Mutations in an antibody Fv against a bacterial BolA family transcriptional regulator

The target, a BolA family transcriptional regulator, has this sequence: MDPSKIEKLIKQGLPGCTVDVQTDGQGHYEALVISSEFVGLRSLRRHQLVYQTLDGLVGTDIHALALKTLTPEEQKAAD

The starting Fv has these heavy and light chains: VH: DVQLQESGPGLVKPSQSLSLTCSVTGYSGTSEYIWSWIRQFPGNKLEWMGYIQYDGFTKFNPSLKSRFSITRDTSKNQFFLKLNSVTTEDTATYYCTRIDEELEAMDFWGQGTSVTVSS VL: DIQLTQTTSSLSASLGDRVTISCRASQDIFKELNWYQQKPDGTVKLLIYYASNLHSGVPSRFTASGSGRDYSLAISNLEQEDIATYFCQQDFITPVTFGGGTKLEIK

Predicted structure:
């Protein structure tokens, strides 16, 4: 699956997020998702929100998806 | 109260499939739970294999590639692992666990079952 | 993937001692770190979740702290039942990963 399609789905389900999806070309994907909607949420809940945007694709077209989920404030602190 | 018990063969030949069952007893309220498989290699290294959510959503460790699946039978309070094309590197103790969504931690573990892949 | 390093693989201590076990993450994990105890018979129990919260039923002599990349578990007034291997685990970035473990022995 094209990484840009994954990015589009995530953006549609989490409006206003920043998303970057990379692939090794073998169905393995890494996604960085930055959203203010993650404020106050722990990692498992954040991951669930991202997975909901991709409903039906993880486990079929997307064999593996590693997630890094940050708030805008967390992204700035990481830099 | 909650107890998890792994069962299945302790010996599997290379290139075959490993199948294990986790049986869950002792019910807790209406909380949603996530069920996972962890394995421990000789030398104590722990590896997360994957999980299955209440709604059937699954997430797998990329290290297992497409060899691994988790399924469940909610009518029997069981969930299952299947690992295809095993090698001696799959020799490990296999644990099933429960993940509590509020703790975001594995709050109950099974006793573990030893699986040897004999060449 | 996030690597968790427990630099001490084995500790020896006496009954009544206080020991500290360290876990260092390869990047900031924002306190998304748990601690588990594995007894010699293989049974595993959750001790600490979210870096510092004591799980129900765990003795108060277990404490934990940390932030950023550096986390620690402390056990005060060591008892015989504390003989175990202790693992840290993160779930900030999938896949979930564990530290290599620290084996505690009572001399």
């Amino acid at each position: 699956m094209d990484p840009s399609k994954i990015e589009k789905l995530i953006k549609q389900g989490l409006p206003g997020c920043t998303v970057d999806v990379q692939t090794d070309g073998q169905g393995h994907y890494e996604a960085l998702v930055i959203s203010s909607e993650f404020v106050g949420l722990r990692s498992l809940r954040r991951h669930q929100l991202v997975y909901q945007t991709l409903d039906g694709l993880v486990g079929t077209d997307i064999h593996a998806l590693a997630l890094k989920t940050l708030t805008p404030e967390e992204q700035k602190a990481a830099d | 109260d909650v107890q998890l018990q792994e069962s299945g063969p302790g010996l599997v030949k290379p290139s075959q499939s490993l199948s294990l069952t986790c049986s869950v007893t002792g019910y807790s309220g209406t909380s949603e739970y996530i069920w996972s498989w962890i394995r421990q290699f000789p030398g104590n290294k722990l590896e997360w294999m994957g999980y299955i959510q209440y709604d059937g959503f699954t997430k797998f460790n990329p290290s297992l590639k497409s060899r691994f699946s988790i399924t469940r039978d909610t009518s029997k309070n069981q969930f299952f692992l299947k690992l295809n094309s095993v090698t001696t590197e799959d020799t490990a103790t296999y644990y099933c666990t429960r993940i509590d969504e509020e703790l975001e931690a594995m709050d109950f573990w099974g006793q573990g079952t030893s699986v040897t892949v004999s060449s | 993937d996030i690597q968790l390093t427990q630099t001490t693989s084995s500790l020896s201590a006496s009954l009544g001692d206080r020991v500290t076990i360290s876990c260092r993450a390869s990047q900031d994990i924002f306190k998304e770190l748990n601690w588990y105890q594995q007894k010699p018979d293989g049974t595993v129990k959750l001790l600490i979740y979210y870096a510092s919260n004591l799980h129900s039923g765990v003795p108060s002599r277990f404490t934990a702290s940390g932030s950023g990349r550096d986390y620690s578990l402390a056990i005060s007034n060591l008892e015989q039942e504390d003989i175990a291997t202790y693992f840290c685990q993160q779930d900030f970035i999938t896949p979930v990963t564990f530290g290599g473990g620290t084996k505690l022995e009572i001399k």

The site combines a helical stretch, running from just after Arg42 to Tyr51, with a strand from Ala64 to Leu70 and nearby Glu74. At the start, acidic side chains from both antibody chains meet Arg42, heavy CDR2 covers Tyr51, and light CDR3 lies along the strand. Our residues are always marked heavy or light and numbered sequentially along each chain; unmarked residues are the target's.

All structures and binding effects here are model predictions, and experiments might show something different. We compare each design with the reference, the best design so far, which is initially the starting Fv.

1. Heavy Ile34Pro/light Asp91Ile is predicted to bind worse. Heavy Ile34 packs against Leu44 in the reference, while light Asp91 only grazes Ser43 and His47. The variant has no reliable pose, so its contacts are unknown. Proline may distort the backbone supporting the Leu44 contact, but we cannot separate the mutations.

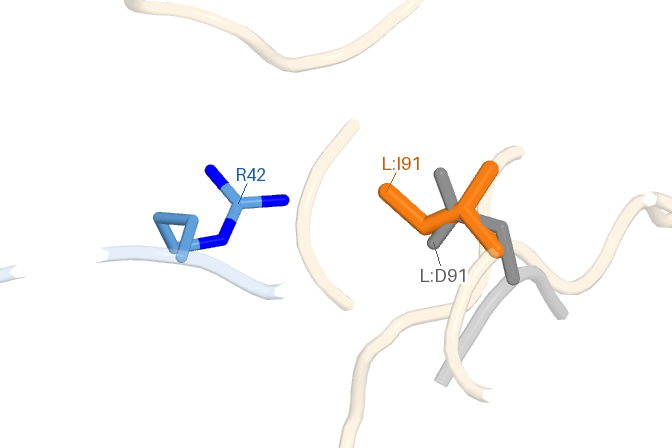
Light Asp91Ile is shown near Arg42, with the old side chain gray, the new one orange and target residues blue. Dashes in these pictures mark polar contacts in a single prediction; the text counts only contacts that most of the models share.

2. Heavy Glu104Tyr/light Tyr50Glu is also disfavored by the calculation. In the reference, heavy Glu104 forms a salt bridge with Arg42 and hydrogen bonds to the backbone of Ser43, Leu44 and Arg45, while light Tyr50 packs on Arg42. A carboxylate suits the exposed amides at the start of a helix, and tyrosine probably cannot replace it, though the variant's placement is too uncertain to check.

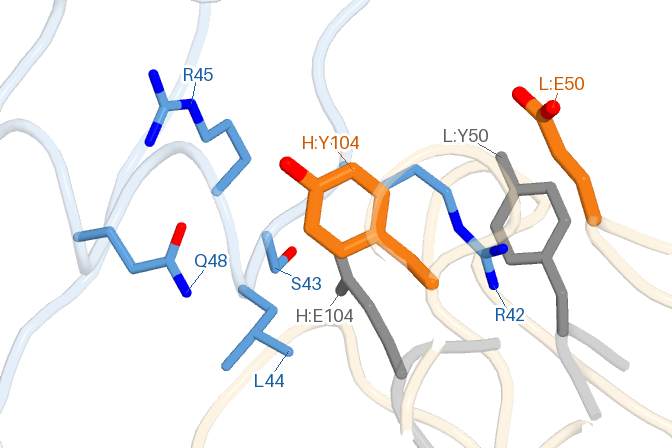
Heavy Glu104Tyr/light Tyr50Glu is shown with Arg42, Ser43, Leu44, Arg45 and Gln48.

3. Heavy Glu104Gln/light Glu32Tyr is a poorer predicted binder. Light Glu32 supplies another salt bridge to Arg42 and hydrogen bonds to Ser43, so this pair removes negative charge from both of the arginine's acidic partners. That is a plausible cause, but again no dependable pose emerges.

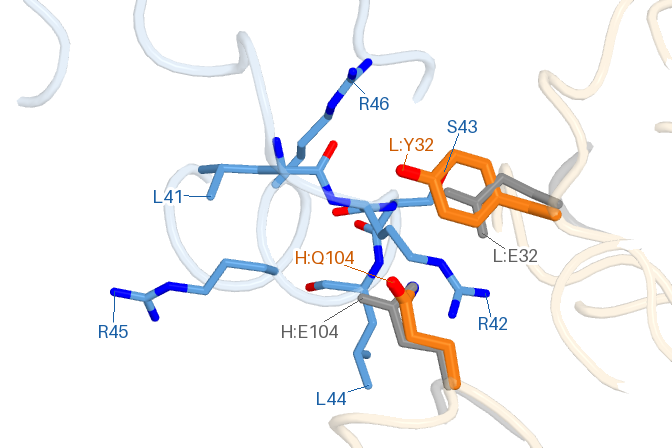
Heavy Glu104Gln/light Glu32Tyr, laid onto the reference pose, is shown with residues Leu41 through Arg46.

4. Heavy Phe57Leu/heavy Glu101Arg is expected to be a weaker binder. The mutations remove a ring that packs on Tyr51 and an acid that hydrogen bonds to Gln48. The model cannot settle on a complex, so we can only suspect that arginine is unwelcome beside an arginine-rich helix.

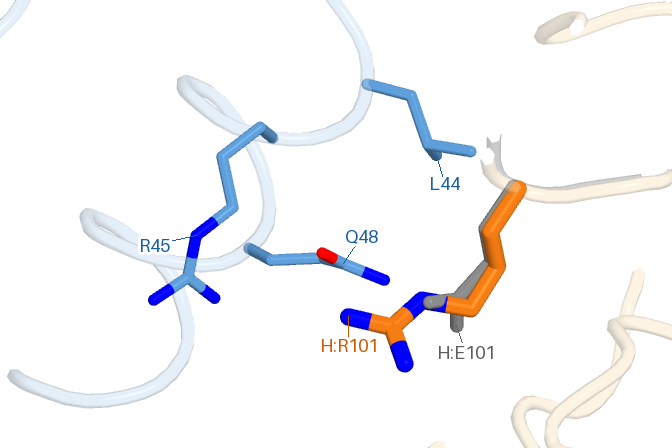
Heavy Glu101Arg, laid onto the reference pose, is shown with Leu44, Arg45 and Gln48.

5. With heavy Lys59Met/heavy Glu104Asp, the modelled interface improves greatly. Heavy Met59 gives up lysine's hydrogen bond to the Leu65 backbone, stays on Tyr51 and adds Val58. Heavy Asp104 still holds the Ser43 and Leu44 backbone, but loses Arg45 and the salt bridge. Light Thr94 also gains a backbone-to-backbone hydrogen bond with Leu67. Removing a charge from a hydrophobic patch may explain the gain, although neither mutation is tested alone. This becomes the reference.

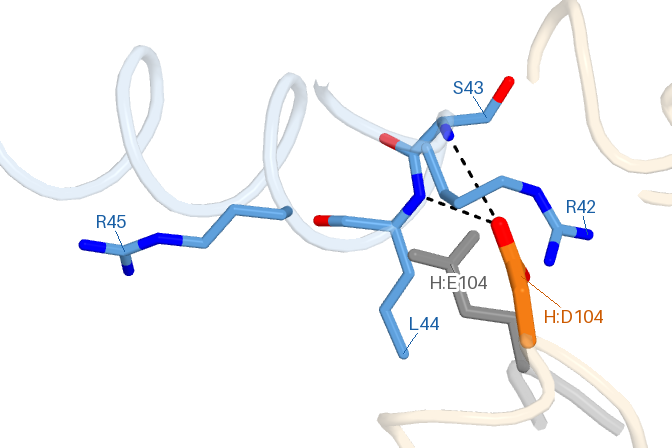
Heavy Glu104Asp is shown with Arg42, Ser43, Leu44 and Arg45.

6. Heavy Met59Trp/light Phe92His is predicted to bind much worse. Heavy Trp59 reaches His47, Tyr51 and Leu67 but leaves Val58. Light His92 loses phenylalanine's packing on Leu70 and the backbone hydrogen bond to His47, keeping only glancing contacts. A smaller, more polar ring seems a poor cover for leucine, and the bulky tryptophan may contribute too.

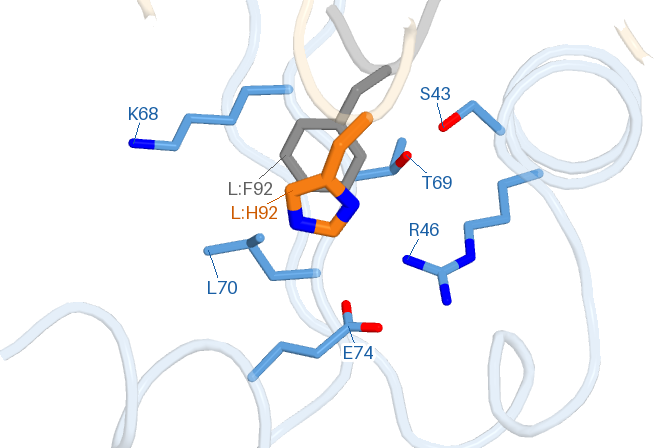
Light Phe92His is shown with Ser43, Arg46, Lys68, Thr69, Leu70 and Glu74.

7. Heavy Phe57Tyr/heavy Met59Ile/light Asp91Tyr/light Pro95Ile is strongly disfavored by the calculation. Locally, little changes: heavy Tyr57 keeps the old packing, heavy Ile59 loses Val58, light Tyr91 remains marginal, and light Ile95 gains Ala66. Farther off, heavy Asp104 loses its hydrogen bond to Leu44, and light Glu32 stops packing on Arg42. The grip on the helix may be disturbed, but the contacts do not single out a cause.

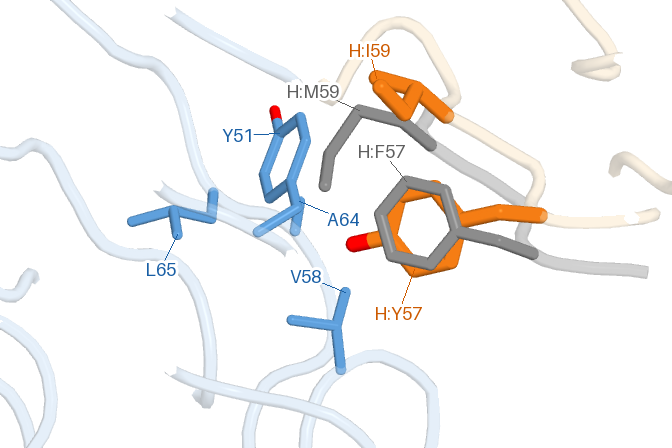
Heavy Phe57Tyr/heavy Met59Ile is shown with Tyr51, Val58, Ala64 and Leu65.

8. Heavy Met59Leu/light Ile93Ala is a better predicted binder. Heavy Leu59 keeps Tyr51 but not Val58, and light Ala93 packs on Lys68 as isoleucine did. The new contact is next door, where light Thr94 hydrogen bonds to Tyr51. Perhaps the smaller alanine lets the loop settle, though the credit belongs to the pair. Both mutations enter the reference.

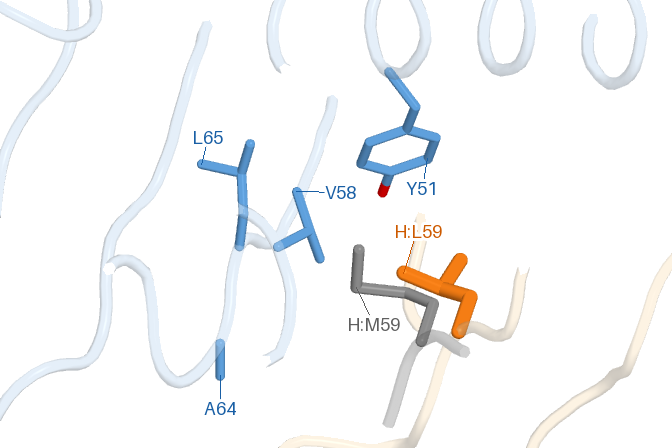
Heavy Met59Leu is shown with Tyr51, Val58, Ala64 and Leu65.

9. Heavy Tyr33Asp/heavy Leu59Met/heavy Asp104Glu/light Pro95Val is expected to be a stronger binder. Heavy Met59 now spans Tyr51, Ala64 and Leu65, and the longer heavy Glu104 regains the Arg45 backbone. Heavy Asp33 has no steady target contact, and light Val95 only brushes Ala66. The light chain adds packing on Ala66, Lys68 and Thr69, while the heavy chain sheds some elsewhere. Broader coverage of the strand may drive the gain. We carry all four mutations into the new reference.

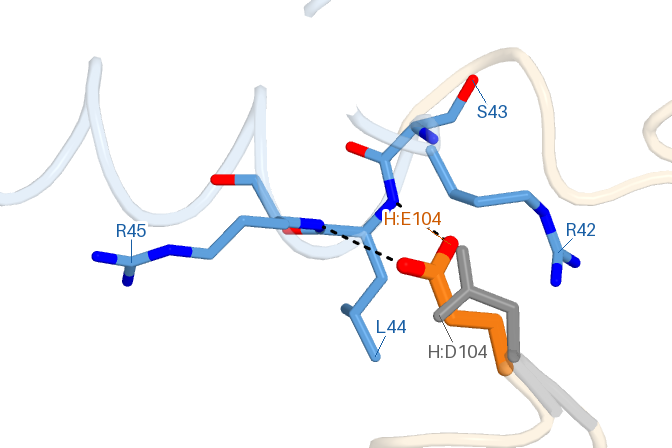
Heavy Asp104Glu is shown with Arg42, Ser43, Leu44 and Arg45.

10. Light Glu32Lys/light Asp91Glu/light Ala93Gly/light Thr94Ile is a far poorer predicted binder. No trustworthy pose remains, so we reason from the reference. Lysine would put positive charge where light Glu32 pairs with Arg42, and isoleucine lacks the hydroxyl that light Thr94 offers Tyr51 and the Leu67 backbone. Glycine may also loosen the loop.

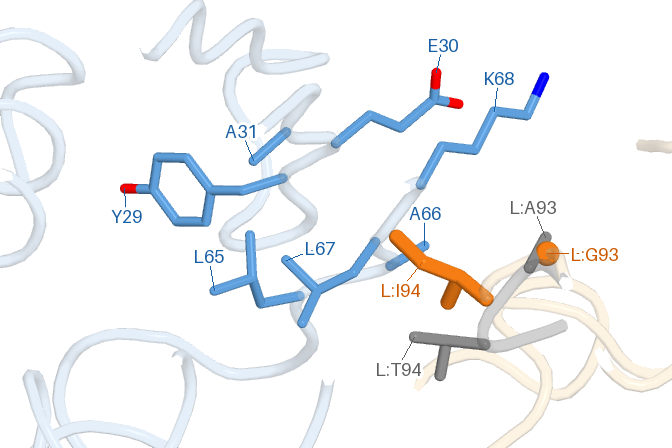
Light Thr94Ile/light Ala93Gly, laid onto the reference pose, is shown with target residues including Leu65, Ala66, Leu67 and Lys68.

11. With heavy Ile34Val/light Phe30Trp, the modelled interface deteriorates. Valine is shorter by a carbon, and heavy Val34 merely skims Leu44, where isoleucine packed. Light Trp30 covers Leu70 and Glu74 just as phenylalanine did, gaining no new partner. The lost Leu44 packing is the more visible explanation, though it is not isolated.

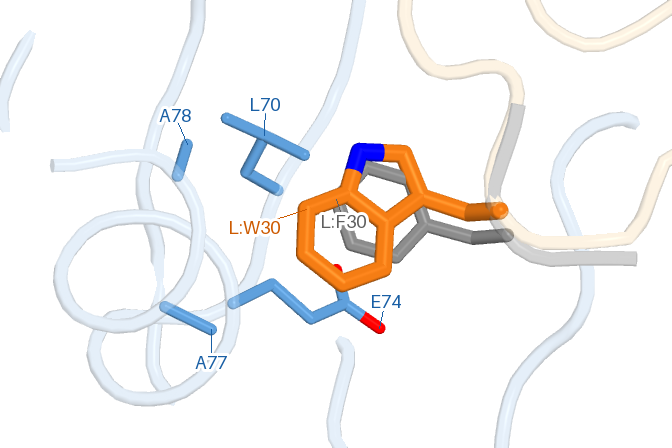
Light Phe30Trp is shown with Leu70, Glu74, Ala77 and Ala78.

12. Light Phe30Ile/light Phe92His is predicted to bind far worse. Light Ile30 loses steady contact with the target. Light His92 hydrogen bonds to Ser43, but abandons Lys68, Thr69, Leu70 and the backbone bond to His47. Both rings that covered Leu70 are gone, and new polar contacts, including a salt bridge from heavy Glu104 to Arg42, apparently cannot compensate.

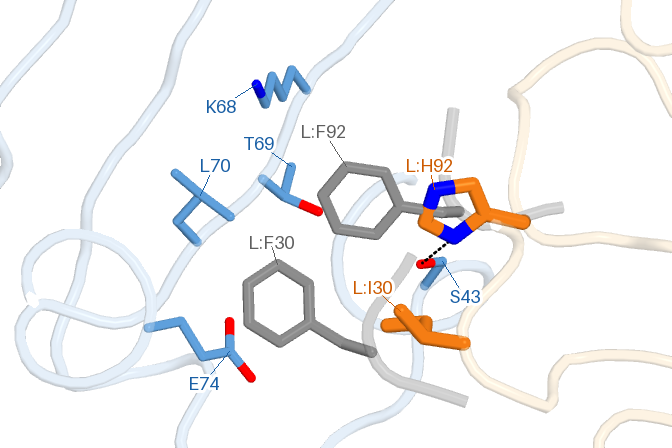
Light Phe92His/light Phe30Ile is shown with Ser43, Lys68, Thr69, Leu70 and Glu74.

13. Heavy Phe60Ile/light Phe92Trp is expected to be a much weaker binder. Light Trp92 keeps phenylalanine's contacts and even adds a hydrogen bond to the Thr69 backbone. Heavy Ile60, however, loses the packing on His63 and Ala64, and neighboring heavy Met59 also leaves Ala64. This points toward heavy Phe60 as important, without clearing the tryptophan.

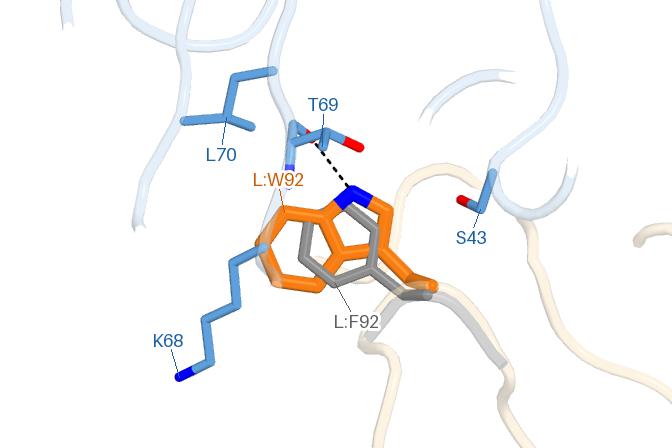
Light Phe92Trp is shown with Ser43, Lys68, Thr69 and Leu70.

14. The calculation disfavors heavy Met59Leu/heavy Glu104Tyr/light Phe30Arg/light Phe92Asn. Heavy Leu59 retreats to Tyr51 alone, and heavy Tyr104 packs on Arg42 and Leu44 without bonding to the helix backbone. Light Arg30 gains a salt bridge with Glu74 but sits near the like charge of Arg46. It and light Asn92 both hydrogen bond to Ser43, and neither covers Leu70. The new polar contacts seem not to repay these losses.

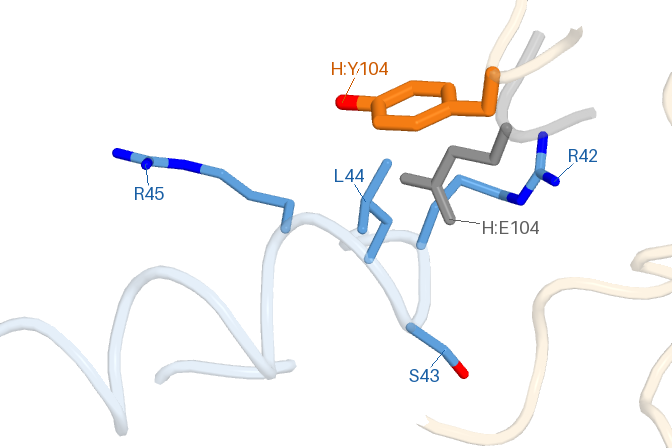
Heavy Glu104Tyr is shown with Arg42, Ser43, Leu44 and Arg45.

15. Heavy Gln53Arg/heavy Phe57Gln/light Tyr50Arg/light Phe92Met is a much poorer predicted binder. Arginines replace the side chains that hydrogen bond to Gln48 and pack on Arg42, while the rings on Tyr51 and the strand disappear. Charge repulsion and lost packing are both plausible, but without a credible pose we cannot weigh them.

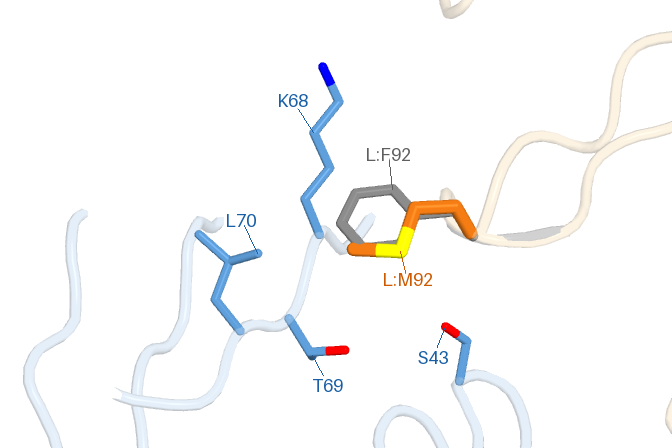
Light Phe92Met, laid onto the reference pose, is shown with Ser43, Lys68, Thr69 and Leu70.

16. With heavy Met59Phe/light Thr94His, the modelled interface deteriorates sharply. Heavy Phe59 packs on Leu65 and Ala66 but leaves Tyr51 and Ala64. Light His94 still hydrogen bonds to Tyr51 and Leu67, yet the backbone-to-backbone bond with Leu67 is lost, as are light-chain contacts with Lys68 and Leu70. The larger rings may shift the Fv along the strand, despite new salt bridges to Arg42.

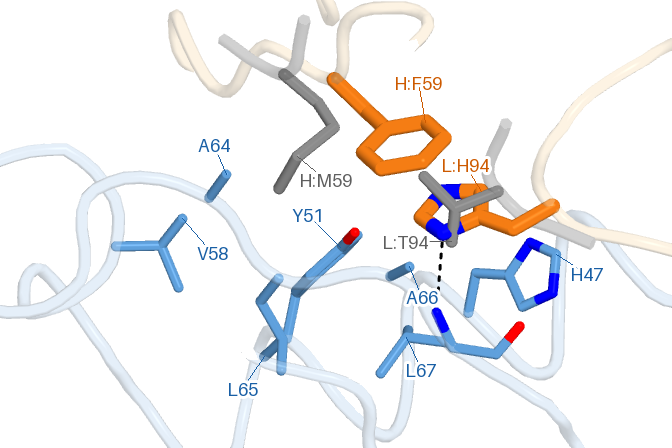
Light Thr94His/heavy Met59Phe is shown with His47, Tyr51, Val58 and Ala64 through Leu67.

17. Heavy Glu104Gln/light Thr94Val is predicted to bind worse. Both mutations roughly preserve shape while changing chemistry. Neutral heavy Gln104 still bonds to Ser43 and Leu44 but loses the Arg45 backbone. Light Val94 keeps the backbone pairing with Leu67, but has no hydroxyl for the side-chain bonds to Tyr51 and Leu67. Shape alone appears insufficient at one or both positions.

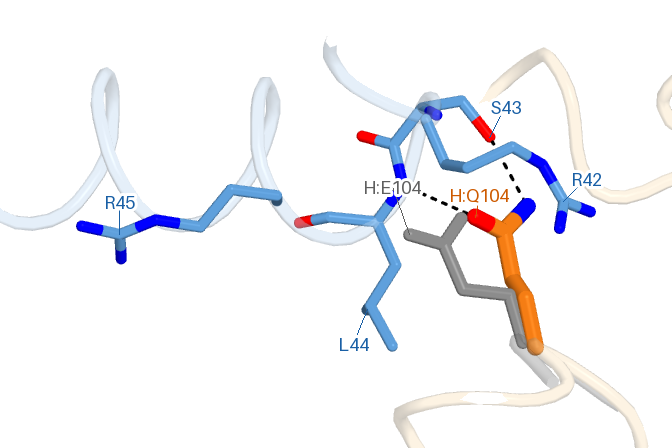
Heavy Glu104Gln is shown with Arg42, Ser43, Leu44 and Arg45.

The best design overall is design 9, which is predicted to bind far better than the start and has a confidently modelled interface. Its net mutations are heavy Tyr33Asp/heavy Lys59Met/light Ile93Ala/light Pro95Val, with heavy Glu104 restored.

Its sequences are: VH: DVQLQESGPGLVKPSQSLSLTCSVTGYSGTSEDIWSWIRQFPGNKLEWMGYIQYDGFTMFNPSLKSRFSITRDTSKNQFFLKLNSVTTEDTATYYCTRIDEELEAMDFWGQGTSVTVSS VL: DIQLTQTTSSLSASLGDRVTISCRASQDIFKELNWYQQKPDGTVKLLIYYASNLHSGVPSRFTASGSGRDYSLAISNLEQEDIATYFCQQDFATVVTFGGGTKLEIK

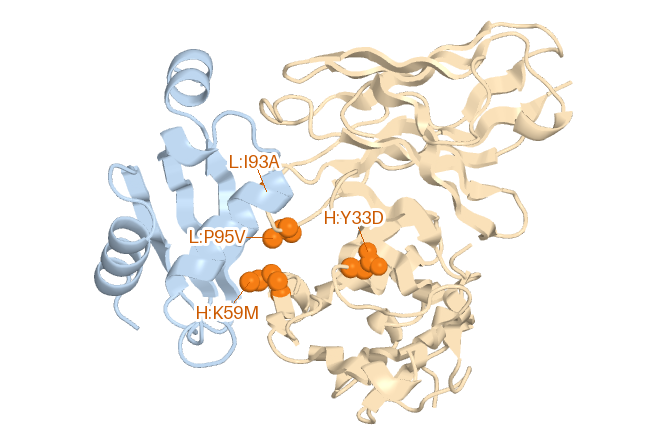
The final complex is shown with the target pale blue, the binder pale orange and the side chains that differ from the start as orange spheres.

So what does this target want? Every design changes several residues, so these preferences are inferences. At the start of the helix, the predictions favor acids: heavy Glu104, or possibly aspartate, against the backbone from Ser43 onward, and light Glu32 against Arg42 and Ser43. Around them, they favor keeping heavy Ile34 on Leu44, light Tyr50 on Arg42, and polar heavy Gln53 and heavy Glu101 on Gln48.

Along the strand, they favor a small residue at light 93 and threonine at light 94, whose backbone and hydroxyl both form hydrogen bonds. Around Tyr51, they favor heavy Phe57 and a flexible, uncharged side chain at heavy 59, with methionine in the best design. Phenylalanines cover the ends of the strand, heavy Phe60 on His63 and Ala64, and light Phe30 and light Phe92 on Leu70.

The predictions argue against adding positive charge near the arginine-rich helix, putting bulky rings at heavy 59 or light 94, and trading the aromatic packing on Leu70 for polar contacts.